# Side chains at the interface of a NusA minibinder

The target is an archaeal protein, probable transcription termination protein NusA: MVNEGIRLTDKEMRYIQLFEAATGVSVLDCIEDGDLVVFIVREGELGKALAGRGSRIKELARMMKKRVKVVEYADDSGKFIKNLLYPAEVLDPVRVTEKPDGRKIAVVTVSPRDKGIAIGKDGRNITLARQLIKRHFDVDHVIIQ

The starting binder is a minibinder of 82 residues: SIEEVIEELKELLEDEEFEEAYEVFEENYKELKKQLSKKGMGKTVDGVRRLIKMIARGEDIWMLWGANVAMPLLENFLEKLN

The two are predicted to dock like this:
Amino acid sequence: MVNEGIRLTDKEMRYIQLFEAATGVSVLDCIEDGDLVVFIVREGELGKALAGRGSRIKELARMMKKRVKVVEYADDSGKFIKNLLYPAEVLDPVRVTEKPDGRKIAVVTVSPRDKGIAIGKDGRNITLARQLIKRHFDVDHVIIQ
Amino acid sequence: SIEEVIEELKELLEDEEFEEAYEVFEENYKELKKQLSKKGMGKTVDGVRRLIKMIARGEDIWMLWGANVAMPLLENFLEKLN
């Protein structure tokens, strides 16, 4: 589990401060993508962050004028990928394979009805997921099937 | 029109009228599925159906995540229909 190599912008650091003040939950990572800010929290702490029907997250989103997504970290890359694609239904354990050139590829089988959920409008959700899995697990690519 | 139904769903979700959003979706499911299947999105309609149902059941995680996921998908439906 490594947060020490993550570089944050000044805005992301301010978002983290607001999140931690609002929720009492520590942030492992934060990434801003347009109108969305994603916070990664420790395994087991998602429920605390979303307590009160997500009221603190709703207030945070209003103050930031952003949509907010909170994702639970996992020590297993496959589990973390599933958390990143939530609420898409992942049908099988995620397989991570290493290609001859050393690249690591994750293959995720998603329920056909949930492929749009996993990919997101204009591919934004899968693009964010790819950035975060590369950053935390050095997995080079994610294929949705 | 089906576009008007989709706009109503977005407004209901934004206003947190989740039970009514589910009712409106179910009343219009067959037509939504029919029209959006012509655009290659029939299965996504079923995914959104699942999301809205779970939001209406009042689970805290689904209320936050489901609505945030459903809204962009409803926008995508409008774009495909136009």

The site on the target combines nonpolar side chains, including L50, Y86, P87 and I117, with charged ones: basic R53, K58, R113 and K121, and acidic D114. The binder meets it mainly with helix 3, helix 4 and the loop between them.

All structures and binding changes here are computed, not measured, and reflect how a structure prediction model rates each variant's interface. Each mutant is made from and compared with the best design so far, called the parent.

## 1. W65->D

Binder W65, in helix 4, lies against target K69, V70 and Y86. With aspartate there, predicted binding is essentially unchanged, and the parent stays. The short side chain only grazes those residues, which suggests that the large ring contributes little in this background.

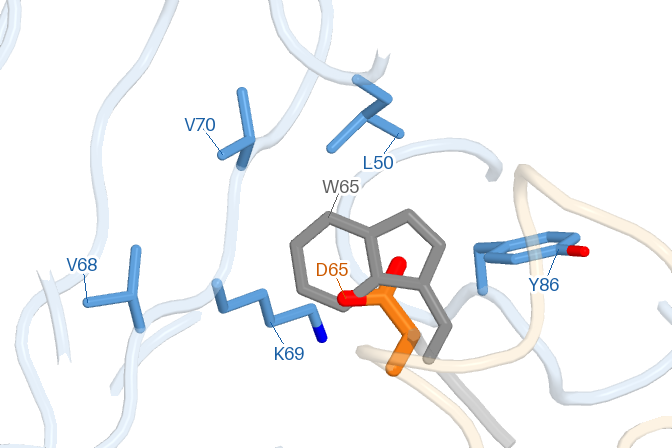
W65->D near target K69, V70 and Y86, with the old side chain gray, the new one orange and target residues blue. Throughout, dashed lines are the polar contacts of just the one model drawn; the text goes by what most predictions agree on, which may be fewer bonds.

## 2. E16->R + K43->M

The binder's loop residue E16 forms a salt bridge with target K58, while K43 in helix 3 touches target P112. This mutant is predicted to bind more weakly and is set aside. It cannot be placed reliably on the target. Arginine may repel target K58, but the effects of the two edits cannot be separated.

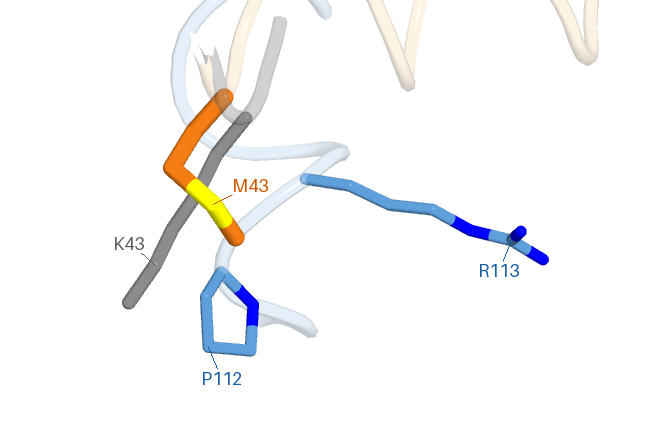
K43->M beside target P112 and R113.

## 3. G47->E

Binder G47, in helix 3, makes only glancing contact with target R113, D114 and I117. The glutamate mutant is expected to be a much weaker binder and is dropped. The model finds no convincing arrangement for the complex. Glycine probably lets the helix approach closely, whereas glutamate would crowd the surface and bring negative charge near target D114.

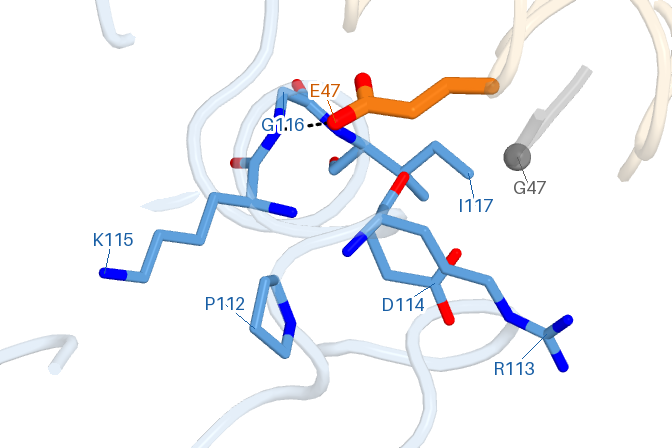
G47->E with the target stretch from P112 to I117.

## 4. K43->D

Binder K43 rests against target P112, next in sequence to R113. The mutant is predicted to bind more tightly and becomes the parent. D43 keeps the proline contact. Elsewhere, binder M63 moves from target R53 to K58, the backbone of binder A67 hydrogen-bonds to target R67, and binder P72 meets target K121. Removing a positive charge near target R113 plausibly helps. Methionine also removed it in mutant 2, where the accompanying edit may have hidden any benefit.

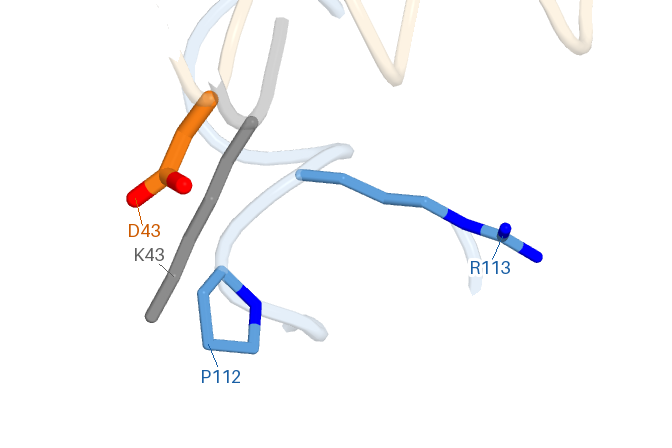
K43->D beside target P112 and R113.

## 5. W65->Y + N76->W

In this parent, binder W65 touches target Y86 and P87 and hydrogen-bonds to the Y86 backbone. Binder N76, further along helix 4, touches target K121. Predicted binding stays about level, so neither edit is kept. Y65 contacts target L46, L50, V70 and Y86, with a hydrogen bond to the V70 backbone, and W76 covers target G116, G120 and K121. Losses elsewhere, including the hydrogen bond to target R67, may offset these contacts.

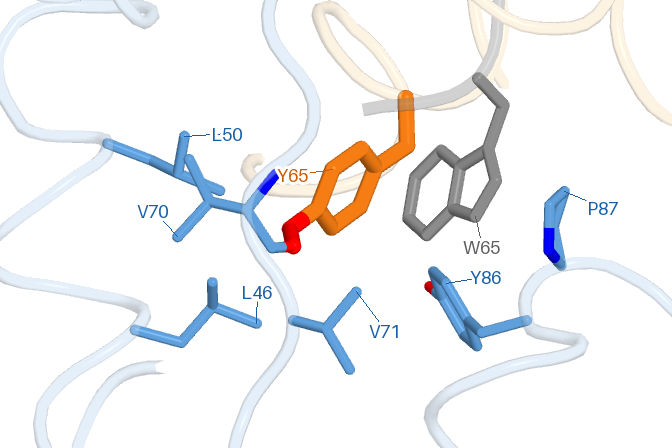
W65->Y among target L46, L50, V70, Y86 and P87.

## 6. W65->Y

Here tyrosine alone replaces the binder tryptophan that lies on target Y86 and P87. A weaker binder is expected, and the parent is retained. The binder shifts, leaving Y65 without a consistent partner. Comparison with mutant 5 suggests that W76 compensates for the tyrosine there, perhaps by steadying helix 4.

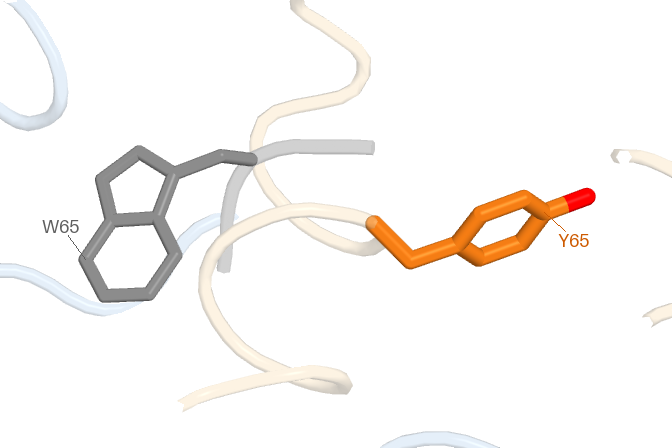
W65->Y with the old binder laid onto the new pose and no target residue close enough to draw.

## 7. D60->K

D60, in the binder's loop before helix 4, just brushes target R53 and G54. With lysine, the design is predicted to bind more weakly, so aspartate stays. K60 scarcely reaches target L50, and although its loop neighbors gain contacts, helix 4 loses some with target K58, R67 and P87. A positive charge near target R53 may push the loop into a less useful position.

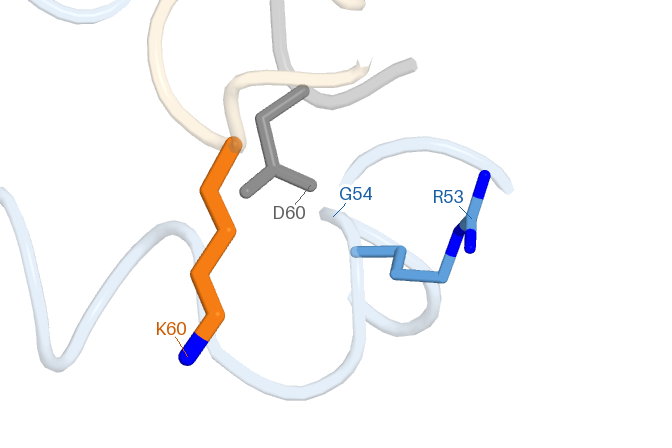
D60->K near target R53 and G54.

## 8. V69->Y

Binder V69, in helix 4, sits against target I117. The tyrosine mutant is expected to be a weaker binder and is not kept. The ring reaches target K69, Y86 and P87 and hydrogen-bonds to the Y86 backbone, but the binder shifts and loses contacts with target K58 and R67. The extra bulk seems to gain local contacts at the expense of the overall fit.

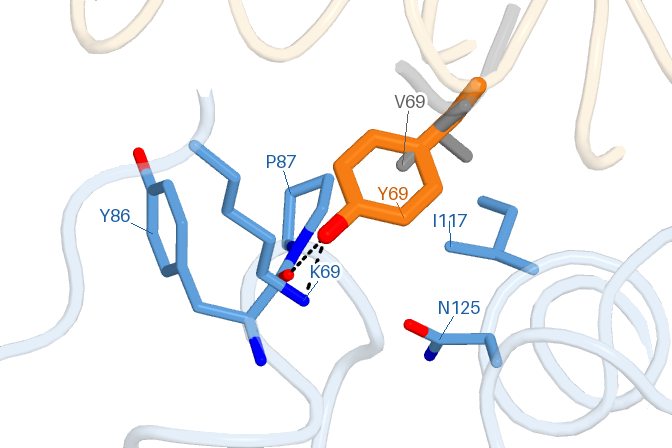
V69->Y among target K69, Y86, P87 and I117.

## 9. R50->M

From helix 3, binder R50 forms a salt bridge with target D114, hydrogen-bonds to the backbone of target P87, and lies along target R113 despite their like charges. Predicted binding falls sharply with methionine, and R50 is retained. The mutant has no dependable placement on the target. Methionine is long but supplies neither the charge nor the hydrogen-bond donors, so these polar interactions probably anchor the helix.

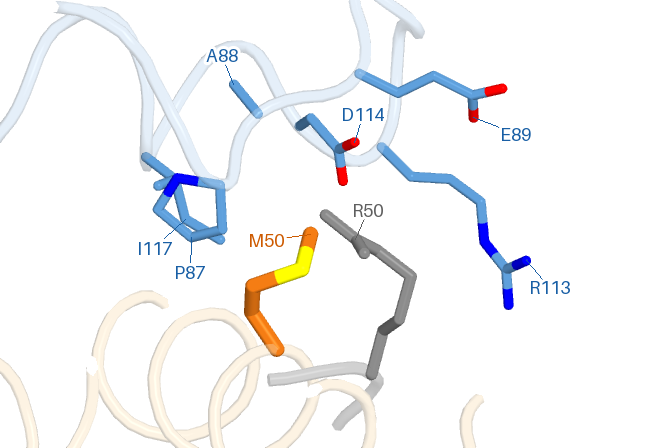
R50->M with target P87, E89, R113 and D114.

## 10. W62->N + P72->D

The binder's loop residue W62 has no stable target partner in this parent, and P72 in helix 4 touches target K121. The mutant is predicted to bind far more tightly, and both edits are carried forward.

N62 settles against target L50 and Y86. D72 keeps the contact with target K121 and adds a salt bridge to target R67, while binder D60 gains a hydrogen bond to target Y86. An acid suits this basic patch, replacing proline may regularize the helix, and a smaller residue may help the loop seat. Neither edit can be credited alone.

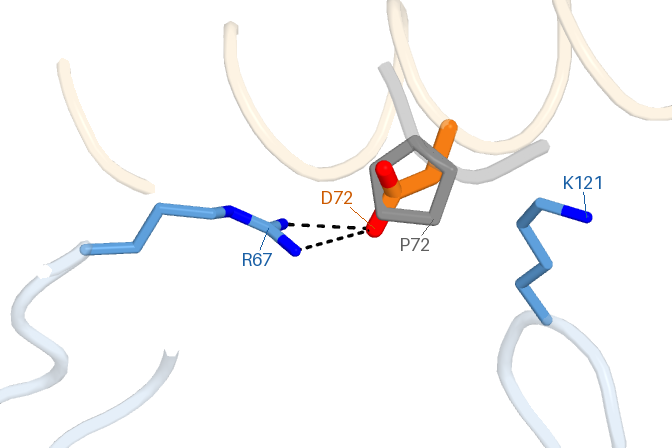
P72->D with target R67 and K121.

## 11. N76->M

Binder N76 touches target K121 and hydrogen-bonds to it. Methionine is expected to give a stronger binder, and this mutant becomes the parent. M76 stays against the lysine without the hydrogen bond. Lysine has a long hydrocarbon stem, and covering it may be worth more than a polar bond that competes with water.

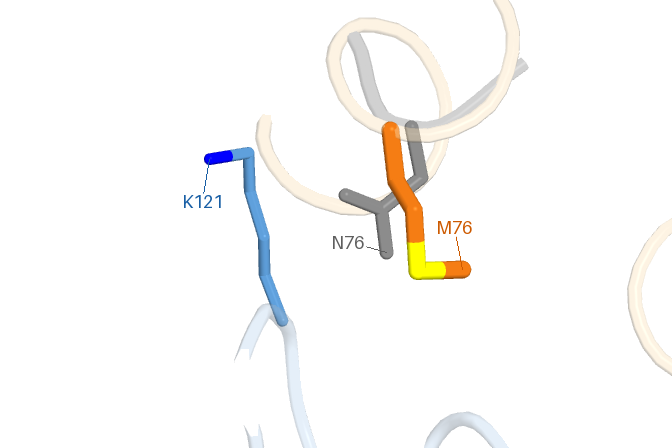
N76->M beside target K121.

## 12. M63->E

Binder M63, at the start of helix 4, now leans on target R53. Glutamate makes no appreciable difference to predicted binding, and the parent stands. E63 forms a salt bridge with that arginine, but the cost of taking water away from both charges may cancel the gain.

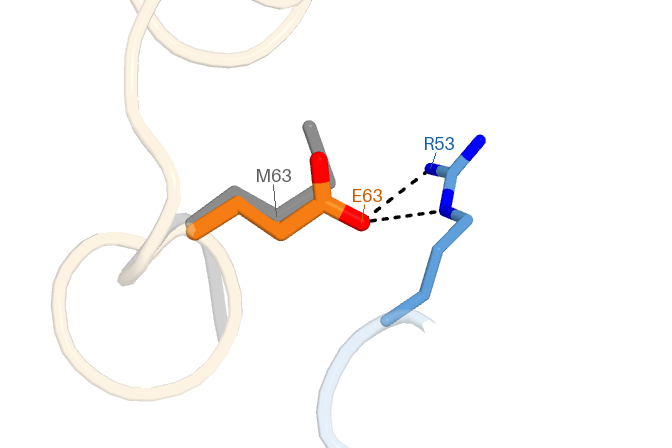
M63->E beside target R53.

## 13. G66->T

Binder G66, in helix 4, makes no regular contact with the target. The threonine mutant is predicted to bind more tightly and takes over as parent. T66 touches target P87, and binder R50 gains a salt bridge to target E89, although binder W65 leaves target V68 and Y86. Unlike binder G47, this glycine seems to border a space that a small side chain can fill.

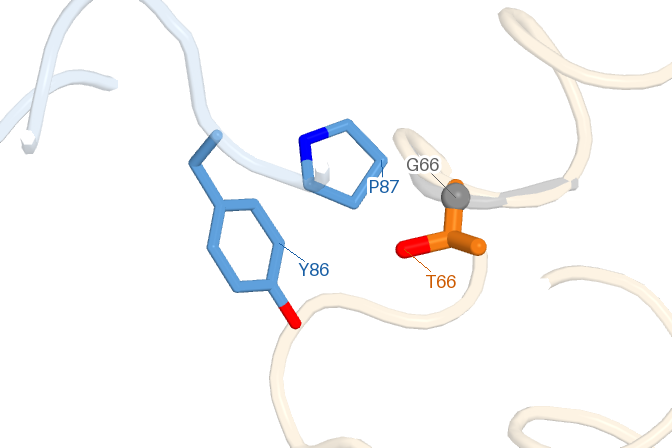
G66->T near target Y86 and P87.

## 14. L51->V

Binder L51, in helix 3, contacts target P87 and I117. The valine mutant is expected to bind about as well, so leucine remains. V51 reaches only P87, while binder V69 picks up target I117. Nearby nonpolar residues apparently cover for the shorter side chain.

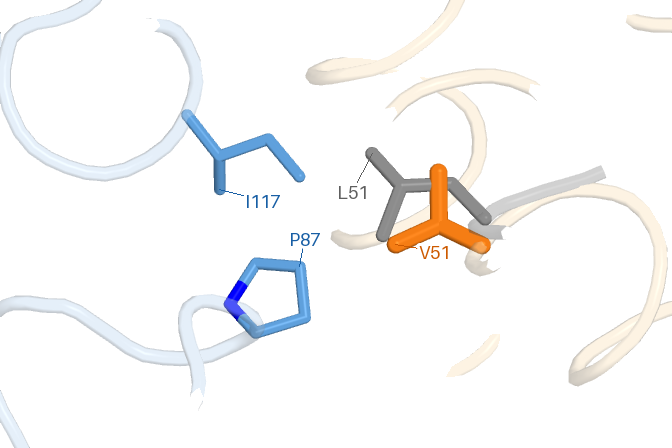
L51->V facing target P87 and I117.

## 15. D43->N

Binder D43 lies against target P112. Its neutral counterpart leaves predicted binding much the same and is not adopted. N43 makes the same contact. This suggests that the gain in mutant 4 owes more to losing lysine than to acquiring a negative charge.

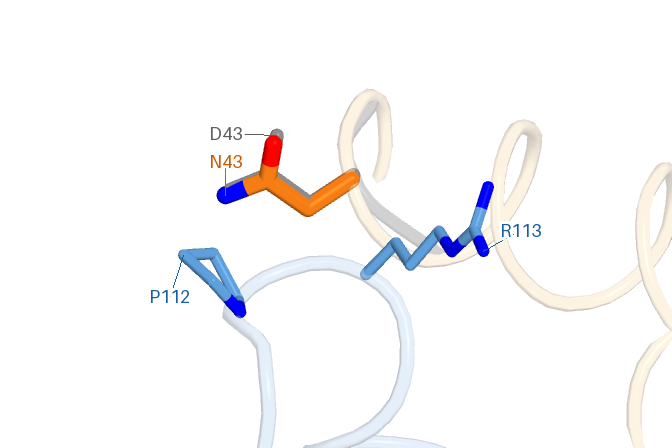
D43->N beside target P112 and R113.

## 16. M63->P + L64->E

At the start of helix 4, binder M63 touches target R53, and binder L64 touches target G54 and K58. The pair is predicted to bind comparably to the parent, which is kept. P63 has no lasting target contact, while E64 forms a salt bridge with target K58 and binder E16 stops resting against that lysine. The gains and losses may simply balance.

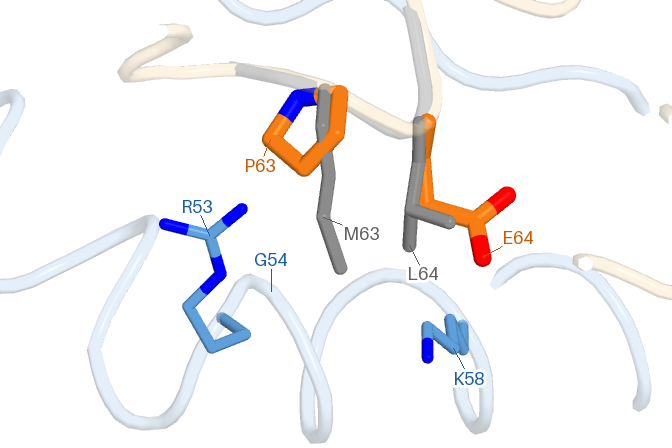
M63->P + L64->E near target R53, G54 and K58.

## 17. I55->M + N62->H

Binder I55, in helix 3, has no persistent target contact, whereas binder N62 meets target L50 and Y86. No clear change in binding is predicted, and neither edit is carried forward. M55 likewise stays off the target. H62 keeps the old contacts and hydrogen-bonds to the backbone of target V70, but binder D60 trades its hydrogen bond to target Y86 for a salt bridge with target R53. The loop appears to have alternative arrangements of similar value.

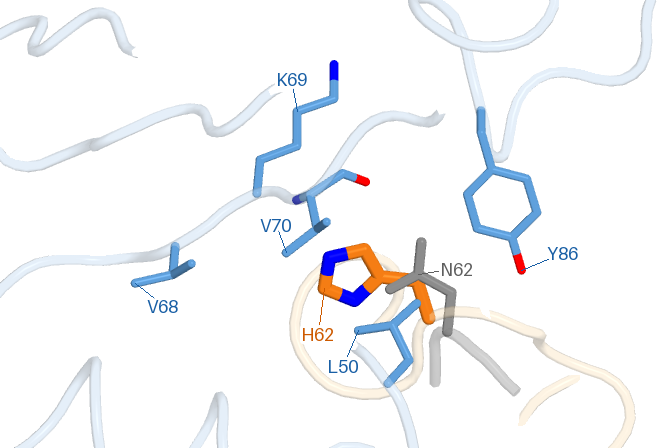
N62->H among target L50, V70 and Y86.

## 18. L51->Q

Binder L51 spans the nonpolar side chains of target P87 and I117. With glutamine, the design is expected to be a far weaker binder, and the parent stays. Q51 touches both residues, but binder R50 loses its salt bridge to target E89. Since valine is tolerated here, the likely problem is burying a polar amide against a surface that offers it few hydrogen bonds.

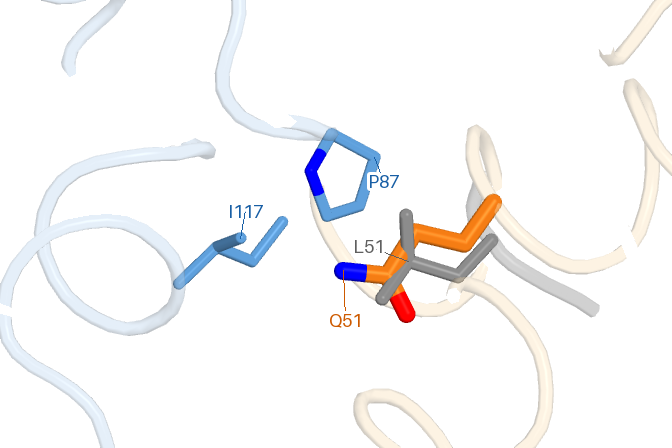
L51->Q facing target P87 and I117.

## What this target wants from a binder

The best design is mutant 13, carrying K43->D + W62->N + G66->T + P72->D + N76->M. It is predicted to bind far more tightly than the start, with a confidently modelled interface.

Its sequence is: SIEEVIEELKELLEDEEFEEAYEVFEENYKELKKQLSKKGMGDTVDGVRRLIKMIARGEDINMLWTANVAMDLLEMFLEKLN

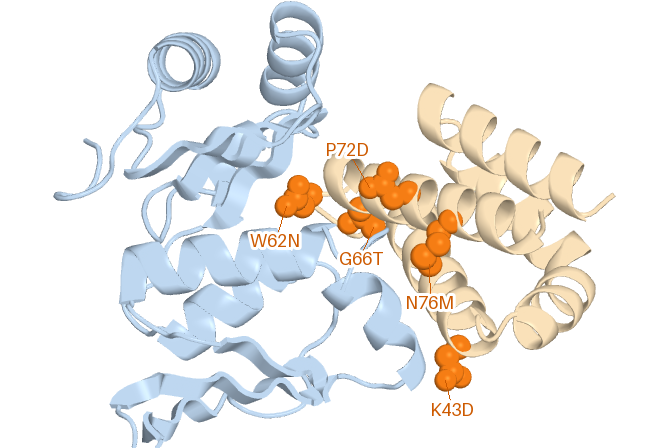
The whole final complex, with the target pale blue, the binder pale orange and side chains that differ from the start as orange spheres.

On binder helix 3, the predictions favor arginine at 50 to engage target D114, E89 and the P87 backbone, and a nonpolar residue at 51 against target P87 and I117. They strongly prefer glycine to glutamate at 47, and favor aspartate or asparagine over lysine at 43.

On binder helix 4, they favor modest side chains against target P87, threonine at 66 and valine at 69, and methionine at 76 along target K121. Aspartate at 72, facing target R67, is favored together with asparagine at loop position 62. Binder positions 63 and 64 look more permissive, while tolerance at 65 varies with the replacement and the background.

The changes to avoid in the binder, according to the predictions, are a bulky acid at 47, loss of the arginine at 50 and a polar side chain at 51, followed by lysine at 60 and a large ring at 69.